# Fitting a minibinder to a charged helix on RelE

How does a small protein grip a surface that water already suits so well? This site on the bacterial addiction module toxin RelE is largely a helical face lined with glutamates, arginines and lysines, with a leucine and a tryptophan among them and a short strand and loop alongside. A binder has to cover the greasy parts while compensating every charge it takes out of water.

The target sequence: MINSPCYNWHSVDERPVRWMGSSLDDLKEFPREVMQSMGHALDDAQRGGKSHHAKPLVGFGGAGVLEVVENHDGDTYRAVYTVKFEEAIYVLHAFQKKSRSGIKTSQGDLQKIERRLREARELHEEWRKHQDERG

The starting binder, 77 residues long: SILAFARRAMRRARNPEEADDASSLGEMVYQLMRIFALSGDEADVEEFRRALLRFLRRRARRSPLAARLAEELERER

Here is the predicted structure of the unmutated complex.
């Protein structure tokens, strides 16, 4: 609420989560147990930690992009997010793979992840410029 | 008035049927607005305006909405 120097939010505040595109709406359609598990992983990332279930996303490892995979009732759910940016955790994509669709990330999902990672980098660069102008 | 423009841009981005470009546009405008925590300082307002225009122009070729918004922002000065 108040941004006073005597409040501890600057020194102990966690990085906020920033939801790219429709990622929040997509996550909200997951089963409750899946949402809770992914929420715990994001909470860990906000505090600078890493869930045991989070792994570097293949092909994006150098970019600080993690993936959490949850299986639920024969379906696979995935959430992909960044951990390299100091100002925020950017959730790039949340999606489901039904058992009939296979377990690999589709080309469409990869394209969303790539595009939204570029967008997160753009936001990071604007954030950095703003910090420099104030600095 | 730039905040009013940003809010209108976010509303317009939600009107089209959900497509990656339209959905991403509104969220990007929101996130840009959050970066420039506008406190009434004219320099911060102008900085936000320039950042928003850069963003919209980068999207204009692939997003007709972004192109229209960029033109509108340029006219509002």
């Amino acid at each position: 609420m108040i941004n006073s120097p005597c409040y501890n939010w600057h020194s102990v505040d966690e990085r906020p989560v920033r939801w790219m595109g429709s990622s929040l709406d997509d996550l909200k359609e997951f089963p409750r147990e899946v949402m809770q598990s992914m929420g715990h992983a994001l909470d860990d990332a906000q505090r600078g930690g890493k869930s045991h279930h989070a792994k570097p996303l293949v092909g994006f490892g150098g970019a600080g992009v993690l993936e959490v995979v949850e299986n639920h009732d024969g379906d696979t759910y995935r959430a992909v997010y960044t951990v390299k940016f100091e100002e925020a955790i950017y959730v790039l994509h949340a999606f489901q793979k039904k058992s009939r669709s296979g377990i690999k990330t589709s080309q469409g999902d990869l394209q969303k992840i790539e595009r939204r990672l570029r967008e997160a980098r753009e936001l990071h660069e604007e954030w950095r410029k703003h910090q420099d102008e104030r600095g | 008035s730039i905040l009013a423009f940003a809010r209108r841009a976010m509303r317009r981005a939600r009107n089209p049927e959900e497509a990656d470009d339209a959905s991403s546009l509104g969220e990007m405008v929101y996130q840009l607005m959050r970066i420039f925590a506008l406190s009434g300082d004219e320099a911060d307002v102008e900085e936000f305006r320039r950042a928003l225009l850069r963003f919209l122009r980068r999207r204009a070729r692939r997003s007709p909405l972004a192109a229209r918004l960029a033109e509108e922002l340029e006219r509002e000065r």

The binder meets RelE mainly through its second and third helices. Each mutant is made from the running best and compared with it. All structures and binding effects here come from computation and are not experimental findings.

## Glu18→Asp and Phe36→Ile

This pair probably makes a far worse binder. The binder's Glu18 sits in a loop with no steady contact, while Phe36, on helix 2, rests against RelE's His130. The mutant has no reliable docked structure. Isoleucine may be a poor substitute for a flat ring against histidine, but this mutant alone cannot separate the two mutations.

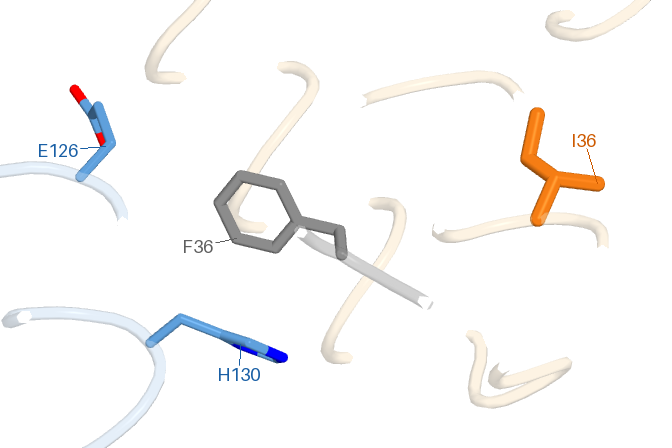
Phe36→Ile, overlaid on the earlier pose near RelE's Glu126 and His130, with the old side chain gray, the new one orange and target residues blue. Throughout, dashed lines are the polar contacts of just the one model drawn; only those that persist from model to model count as bonds in the text.

## Val29→Ile and Glu47→His

For this variant, the predicted strength of binding grows. Position 29, on helix 2, makes no steady contact with either side chain. On helix 3, Glu47 hydrogen-bonds to RelE's His130 and lies against its Glu133; His47 hydrogen-bonds to Glu133 instead. Removing an acid from beside another acid plausibly helps, even though the binder's Gln31 and Ile35 give up some packing. Both mutations enter the running best.

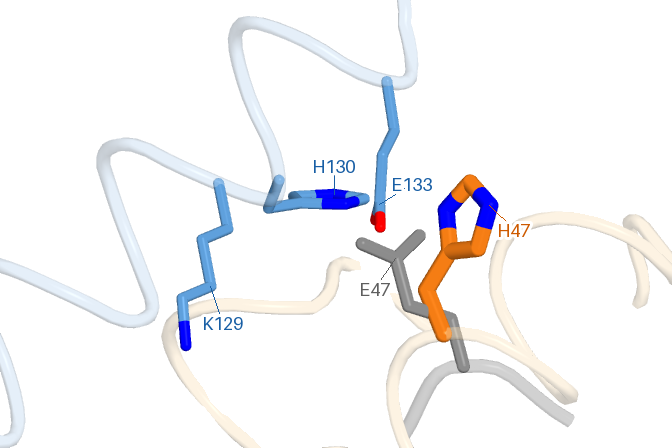
Glu47→His beside RelE's Lys129, His130 and Glu133.

## Arg58→Tyr and Arg59→Asn

These mutations sharply weaken predicted affinity. Both arginines are on helix 3, where Arg58 forms salt bridges with RelE's Glu122 and Glu126, and Arg59 with its Glu119 and Glu122. With neutral replacements, the binder finds no dependable placement, probably because this acidic stretch loses its countercharges.

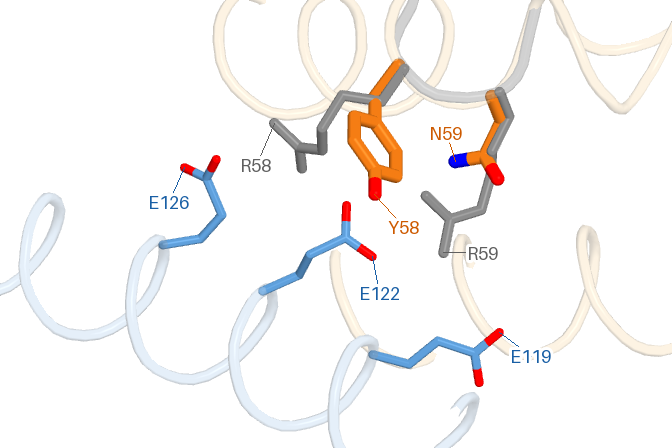
Arg58→Tyr and Arg59→Asn, overlaid on the earlier pose near RelE's Glu119, Glu122 and Glu126.

## Met28→Lys and Arg54→Tyr

Against the running best, this mutant is predicted to be far worse. Met28, on helix 2, lies against RelE's Glu119 and Leu123. Arg54, on helix 3, pairs with the target's Glu126, though close to its like-charged Lys129. No trustworthy complex emerges. Putting a charge against leucine could be costly, and so could giving up the salt bridge.

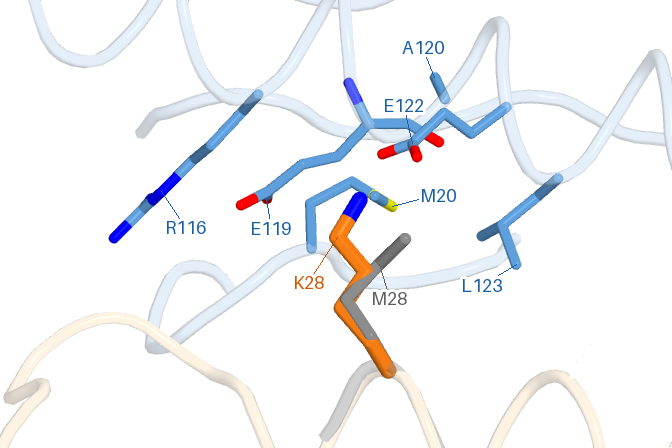
Met28→Lys, overlaid on the earlier pose near RelE's Met20, Glu119, Glu122 and Leu123.

## Met28→Asn and Asp44→Glu

The result is probably a much poorer binder, with no settled binding mode. Asparagine is shorter and more polar than the methionine covering RelE's Leu123. Asp44, on helix 3, forms a salt bridge with the target's Arg134, and glutamate keeps that charge but moves it outward. Either change could be responsible.

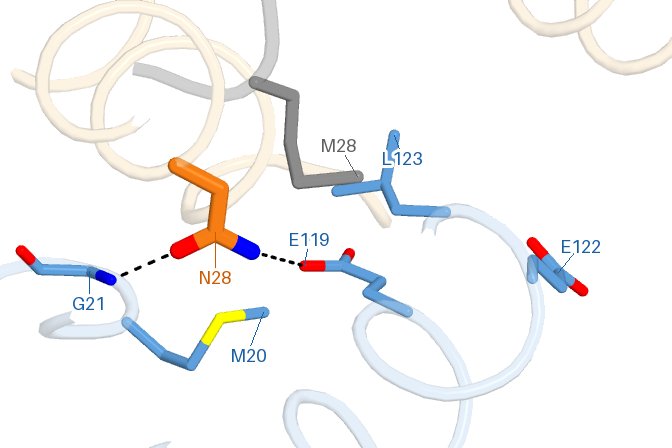
Met28→Asn near RelE's Glu119, Glu122 and Leu123.

## Leu32→Asp and Asp44→Ser

Here modelled binding strength shrinks dramatically, and the docking becomes uncertain. Leu32, on helix 2, nestles against RelE's Leu123 and Glu126, so aspartate would put a negative charge beside both a hydrocarbon and another acid. Ser44, meanwhile, has no charge to offer the target's Arg134.

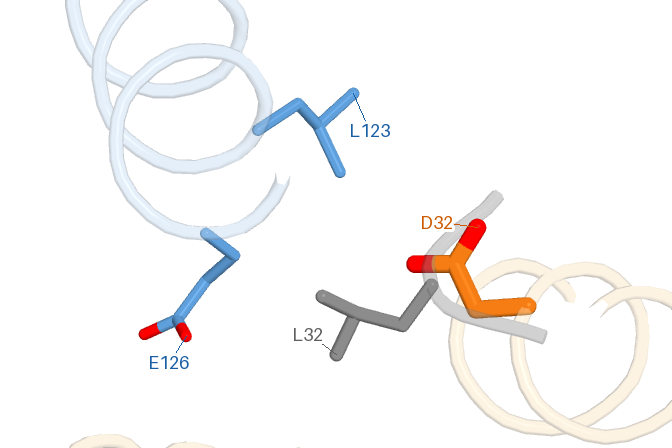
Leu32→Asp, overlaid on the earlier pose near RelE's Leu123 and Glu126.

## Asn15→Asp and Glu27→Asp

This pair improves predicted affinity. Loop position 15 stays clear of the target before and after. On helix 2, Glu27 only grazes RelE's Trp19 and Gly21, whereas Asp27 hydrogen-bonds to the Gly21 backbone. The shorter acid may fit that loop more neatly, although its share of the gain is not isolated. Both mutations are carried forward.

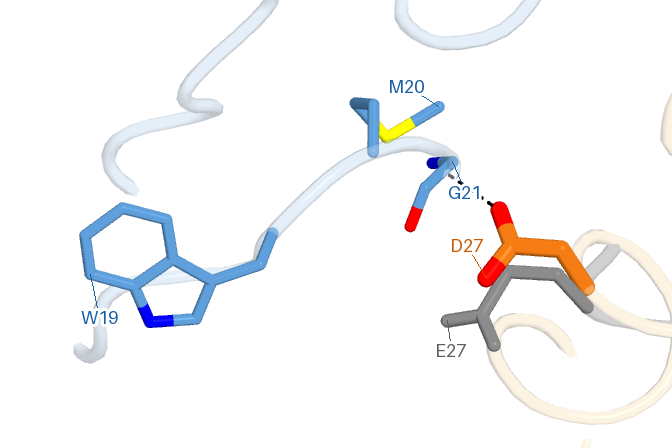
Glu27→Asp beside RelE's Trp19, Met20 and Gly21.

## Glu18→Asp and Glu42→Pro

Compared with the running best, the prediction is better, and both mutations are kept. Neither position touches RelE steadily, before or after, so any effect is presumably indirect; proline may help set the start of helix 3.

Elsewhere, the binder's Phe36 gains packing against RelE's Glu126 and Trp127, and Ile35 trades the target's Trp127 for its Arg18. The binder's Asp27 loses its backbone hydrogen bond, and His47 its packing against RelE's Glu133. Since Asp18 is tolerated here, Phe36→Ile becomes the likelier cause of the first mutant's trouble.

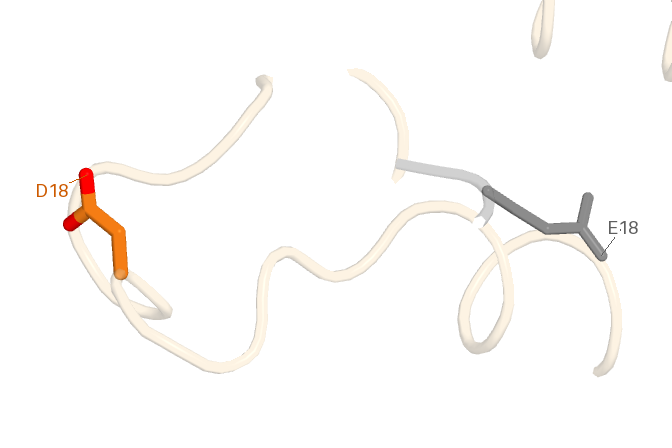
Glu18→Asp, with the old binder overlaid on the new pose and no target residue near enough to draw.

## Asp20→His and Ala51→Asp

This is likely a far weaker binder, and it lacks a credible docked position. The binder's Asp20 is a loop residue with no steady contact. Ala51, on helix 3, sits against RelE's Glu126, where a larger, negatively charged side chain would be expected to crowd and repel the glutamate.

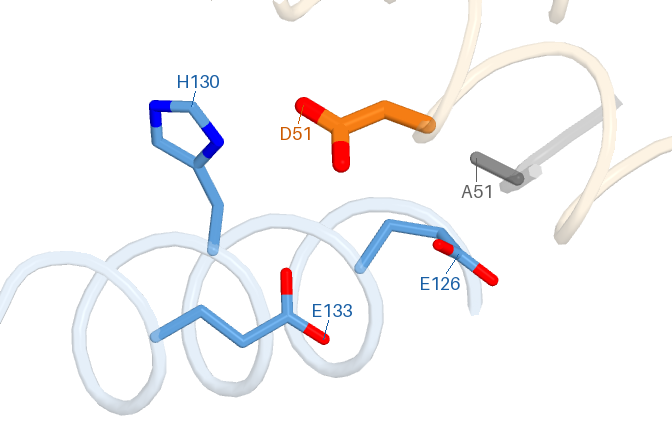
Ala51→Asp near RelE's Glu126, His130 and Glu133.

## Arg54→Lys and Arg59→Ile

In this variant, computed binding strength falls a long way. Lys54 preserves both the salt bridge to RelE's Glu126 and the uneasy proximity to its Lys129. Ile59 loses the arginine's bridge to the target's Glu122 and finds nothing in its place, making it the more obvious suspect. The binder's Asp27 regains its backbone hydrogen bond, but Arg58 now lies near the like charge of RelE's Arg118.

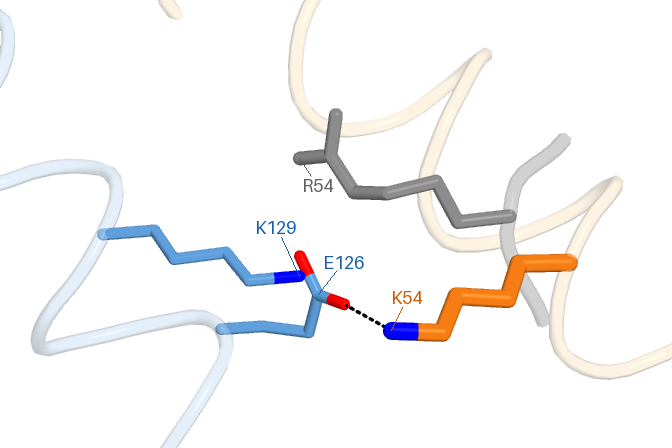
Arg54→Lys beside RelE's Glu126 and Lys129.

## Asp20→Phe and Asp44→Glu

These substitutions greatly reduce expected affinity, leaving the binder's placement unresolved. Phe20 puts a greasy ring on a binder loop that had no steady contact there. Asp44 by now hydrogen-bonds to RelE's His130 as well as pairing with its Arg134. Glutamate has accompanied a steep decline twice, hinting that reach matters as well as charge.

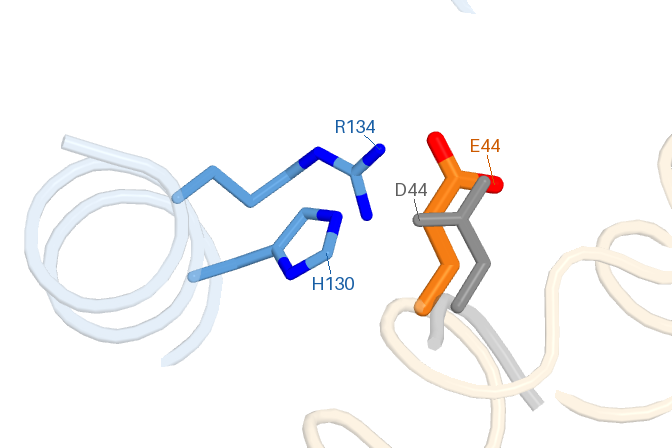
Asp44→Glu, overlaid on the earlier pose near RelE's His130 and Arg134.

## Asp27→Gln and Ile35→Val

Next to the running best, this mutant is predicted to be worse. Gln27 makes fuller contact with RelE's Gly21 than the aspartate does. On helix 2, however, Ile35 spans the target's Arg18 and Leu123, and valine reaches only Arg18. One carbon fewer may leave the leucine less well covered.

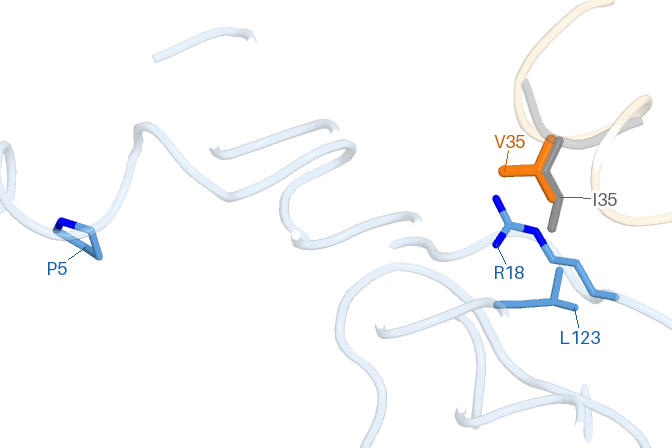
Ile35→Val near RelE's Pro5, Arg18 and Leu123.

## Phe36→Gln and Arg59→Lys

These changes probably give a much worse binder. Phe36 lies across RelE's Glu126, Trp127 and His130, while Gln36 touches only His130, adding a hydrogen bond to it. Lys59 retains the salt bridge to the target's Glu122. The binder's His47 also loses a hydrogen bond to RelE's Glu126 and its packing against Lys129. Lost aromatic coverage is the simplest reading, though lysine may contribute.

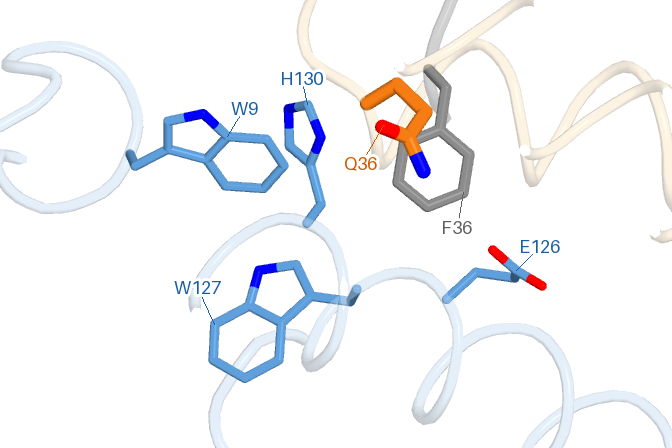
Phe36→Gln near RelE's Glu126, Trp127 and His130.

## Met28→Asn and Arg50→His

With this pair, predicted binding strength drops steeply. Met28 covers RelE's Glu119, Glu122 and Leu123, but asparagine reaches only Glu119. On helix 3, His50 gives up the arginine's salt bridge to the target's Glu133. Neighbouring contacts reshuffle, with some gains, but the binder's Phe36 slips off RelE's Glu126 and Trp127. Both nonpolar packing and charge pairing seem to suffer.

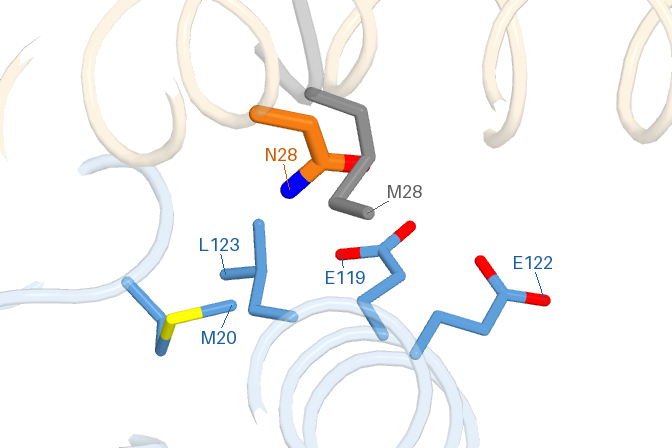
Met28→Asn beside RelE's Met20, Glu119, Glu122 and Leu123.

## Leu38→Met and Asp41→Glu

These mutations leave predicted affinity about as it is, and the running best stands. Both lie in the loop between helices 2 and 3. Position 38 has no steady contact either way, while Glu41 loses the aspartate's salt bridge to RelE's Arg134. That bridge may be dispensable because the binder's Asp44 serves the same arginine.

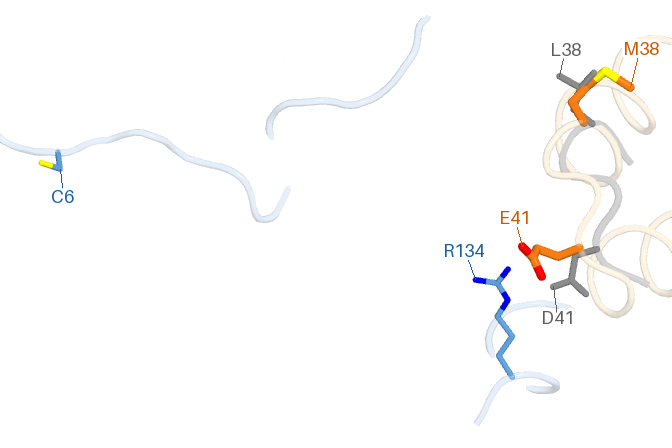
Asp41→Glu and Leu38→Met, with RelE's Cys6 and Arg134.

## Arg50→Lys and Arg54→Thr

The computed comparison with the running best comes out far worse. Lys50 keeps the charge but fails to hold RelE's Glu133, and Thr54 merely brushes the Glu126 that arginine paired with. The binder shifts, and among other rearrangements its Phe36 leaves the target's Trp127. Any relief from repulsion by RelE's Lys129 appears too small to offset the losses.

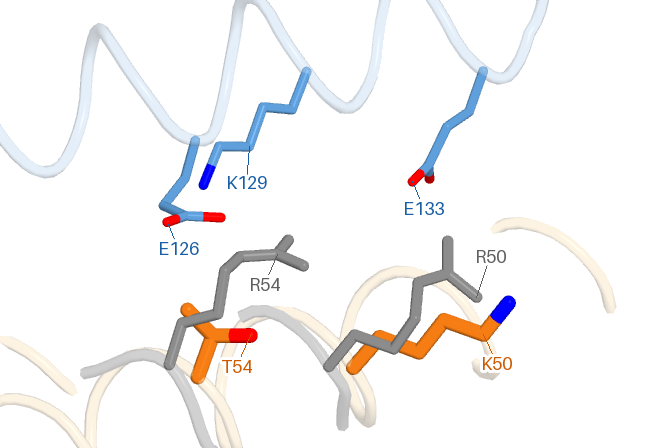
Arg54→Thr and Arg50→Lys near RelE's Glu126, Lys129 and Glu133.

## Ala22→Trp and Arg34→Phe

This is probably a worse binder. Ala22, in a loop, has only a glancing contact with RelE's Arg115, and tryptophan makes no steady one. Position 34, on helix 2, engages the target with neither side chain. The added rings gain no foothold, and the contacts do not explain the decline.

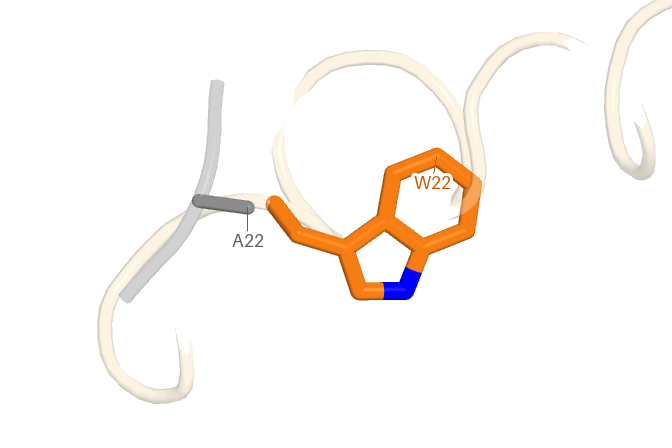
Ala22→Trp, with no target residue near enough to draw.

## Asp41→Glu and Arg58→Lys

For this mutant, the expected strength of binding shrinks. Glu41 again loses RelE's Arg134, while Lys58 keeps the bridge to its Glu122. The binder moves, gaining some contacts, but Phe36 parts from the target's Trp127 and His47 loses its hydrogen bonds to Glu126. Glu41 was tolerated alongside Met38, so lysine may be the weak point, perhaps because it lacks arginine's broad hydrogen-bonding tip.

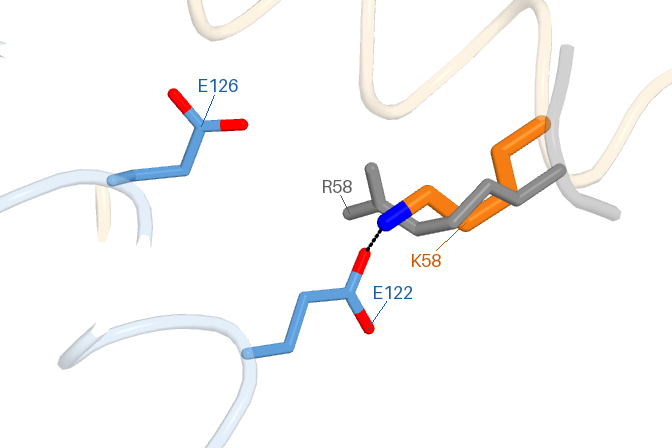
Arg58→Lys beside RelE's Glu122 and Glu126.

## Asp20→Glu and Ile35→Val

This combination weakens modelled affinity. The binder's longer Glu20 gains a salt bridge to RelE's Arg115, but Val35 again holds the target's Arg18 and misses Leu123. The same loss in two weaker mutants suggests that this packing matters more than an added contact at the edge.

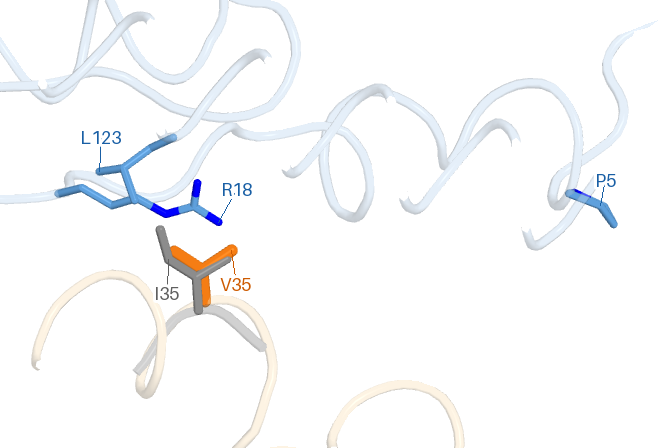
Ile35→Val beside RelE's Pro5, Arg18 and Leu123.

## The best design

The overall best is the design reached with Glu18→Asp and Glu42→Pro, which also carries Val29→Ile, Glu47→His, Asn15→Asp and Glu27→Asp. It is predicted to bind far better than the start, with a confidently modelled interface.

Its sequence: SILAFARRAMRRARDPEDADDASSLGDMIYQLMRIFALSGDPADVEHFRRALLRFLRRRARRSPLAARLAEELERER

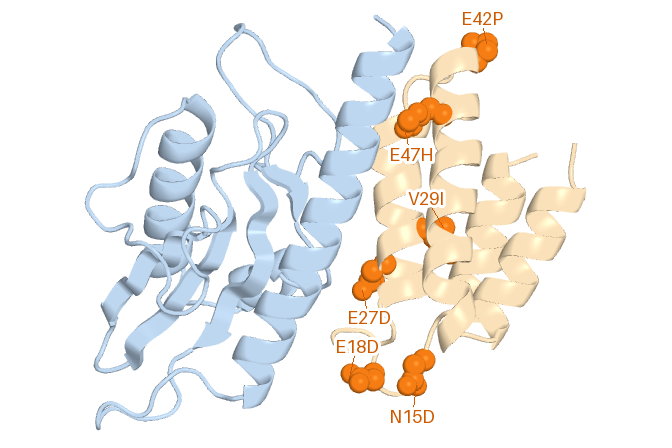
The final complex, with RelE pale blue, the binder pale orange and side chains that differ from the start as orange spheres.

## What RelE wants from a binder

Because the mutations come in pairs, preferences at single positions are inferences. The predictions favor a nonpolar face on helix 2: Met28, Leu32 and Ile35 around RelE's Leu123, and an aromatic Phe36 across its Trp127 and His130. Beside them, the binder's Ser24 hydrogen-bonds to the target's Glu119, and Gln31 to the backbone of its Trp19.

On helix 3, they favor complementary charges with the right reach. Arg50 meets RelE's Glu133, Arg54 its Glu126, and Arg58 and Arg59 its Glu122. The short Asp44 engages the target's His130 and Arg134, His47 hydrogen-bonds to its Glu126 and Glu133, and the small Ala51 leaves room for Glu126.

The predictions argue against shortening the nonpolar side chains or making them polar, placing acids against RelE's Glu126, and adding rings where they touch nothing. Even swaps that keep the charge deserve caution: every mutant that exchanges an interface arginine for lysine, or lengthens the binder's Asp44 to glutamate, is predicted to bind less well.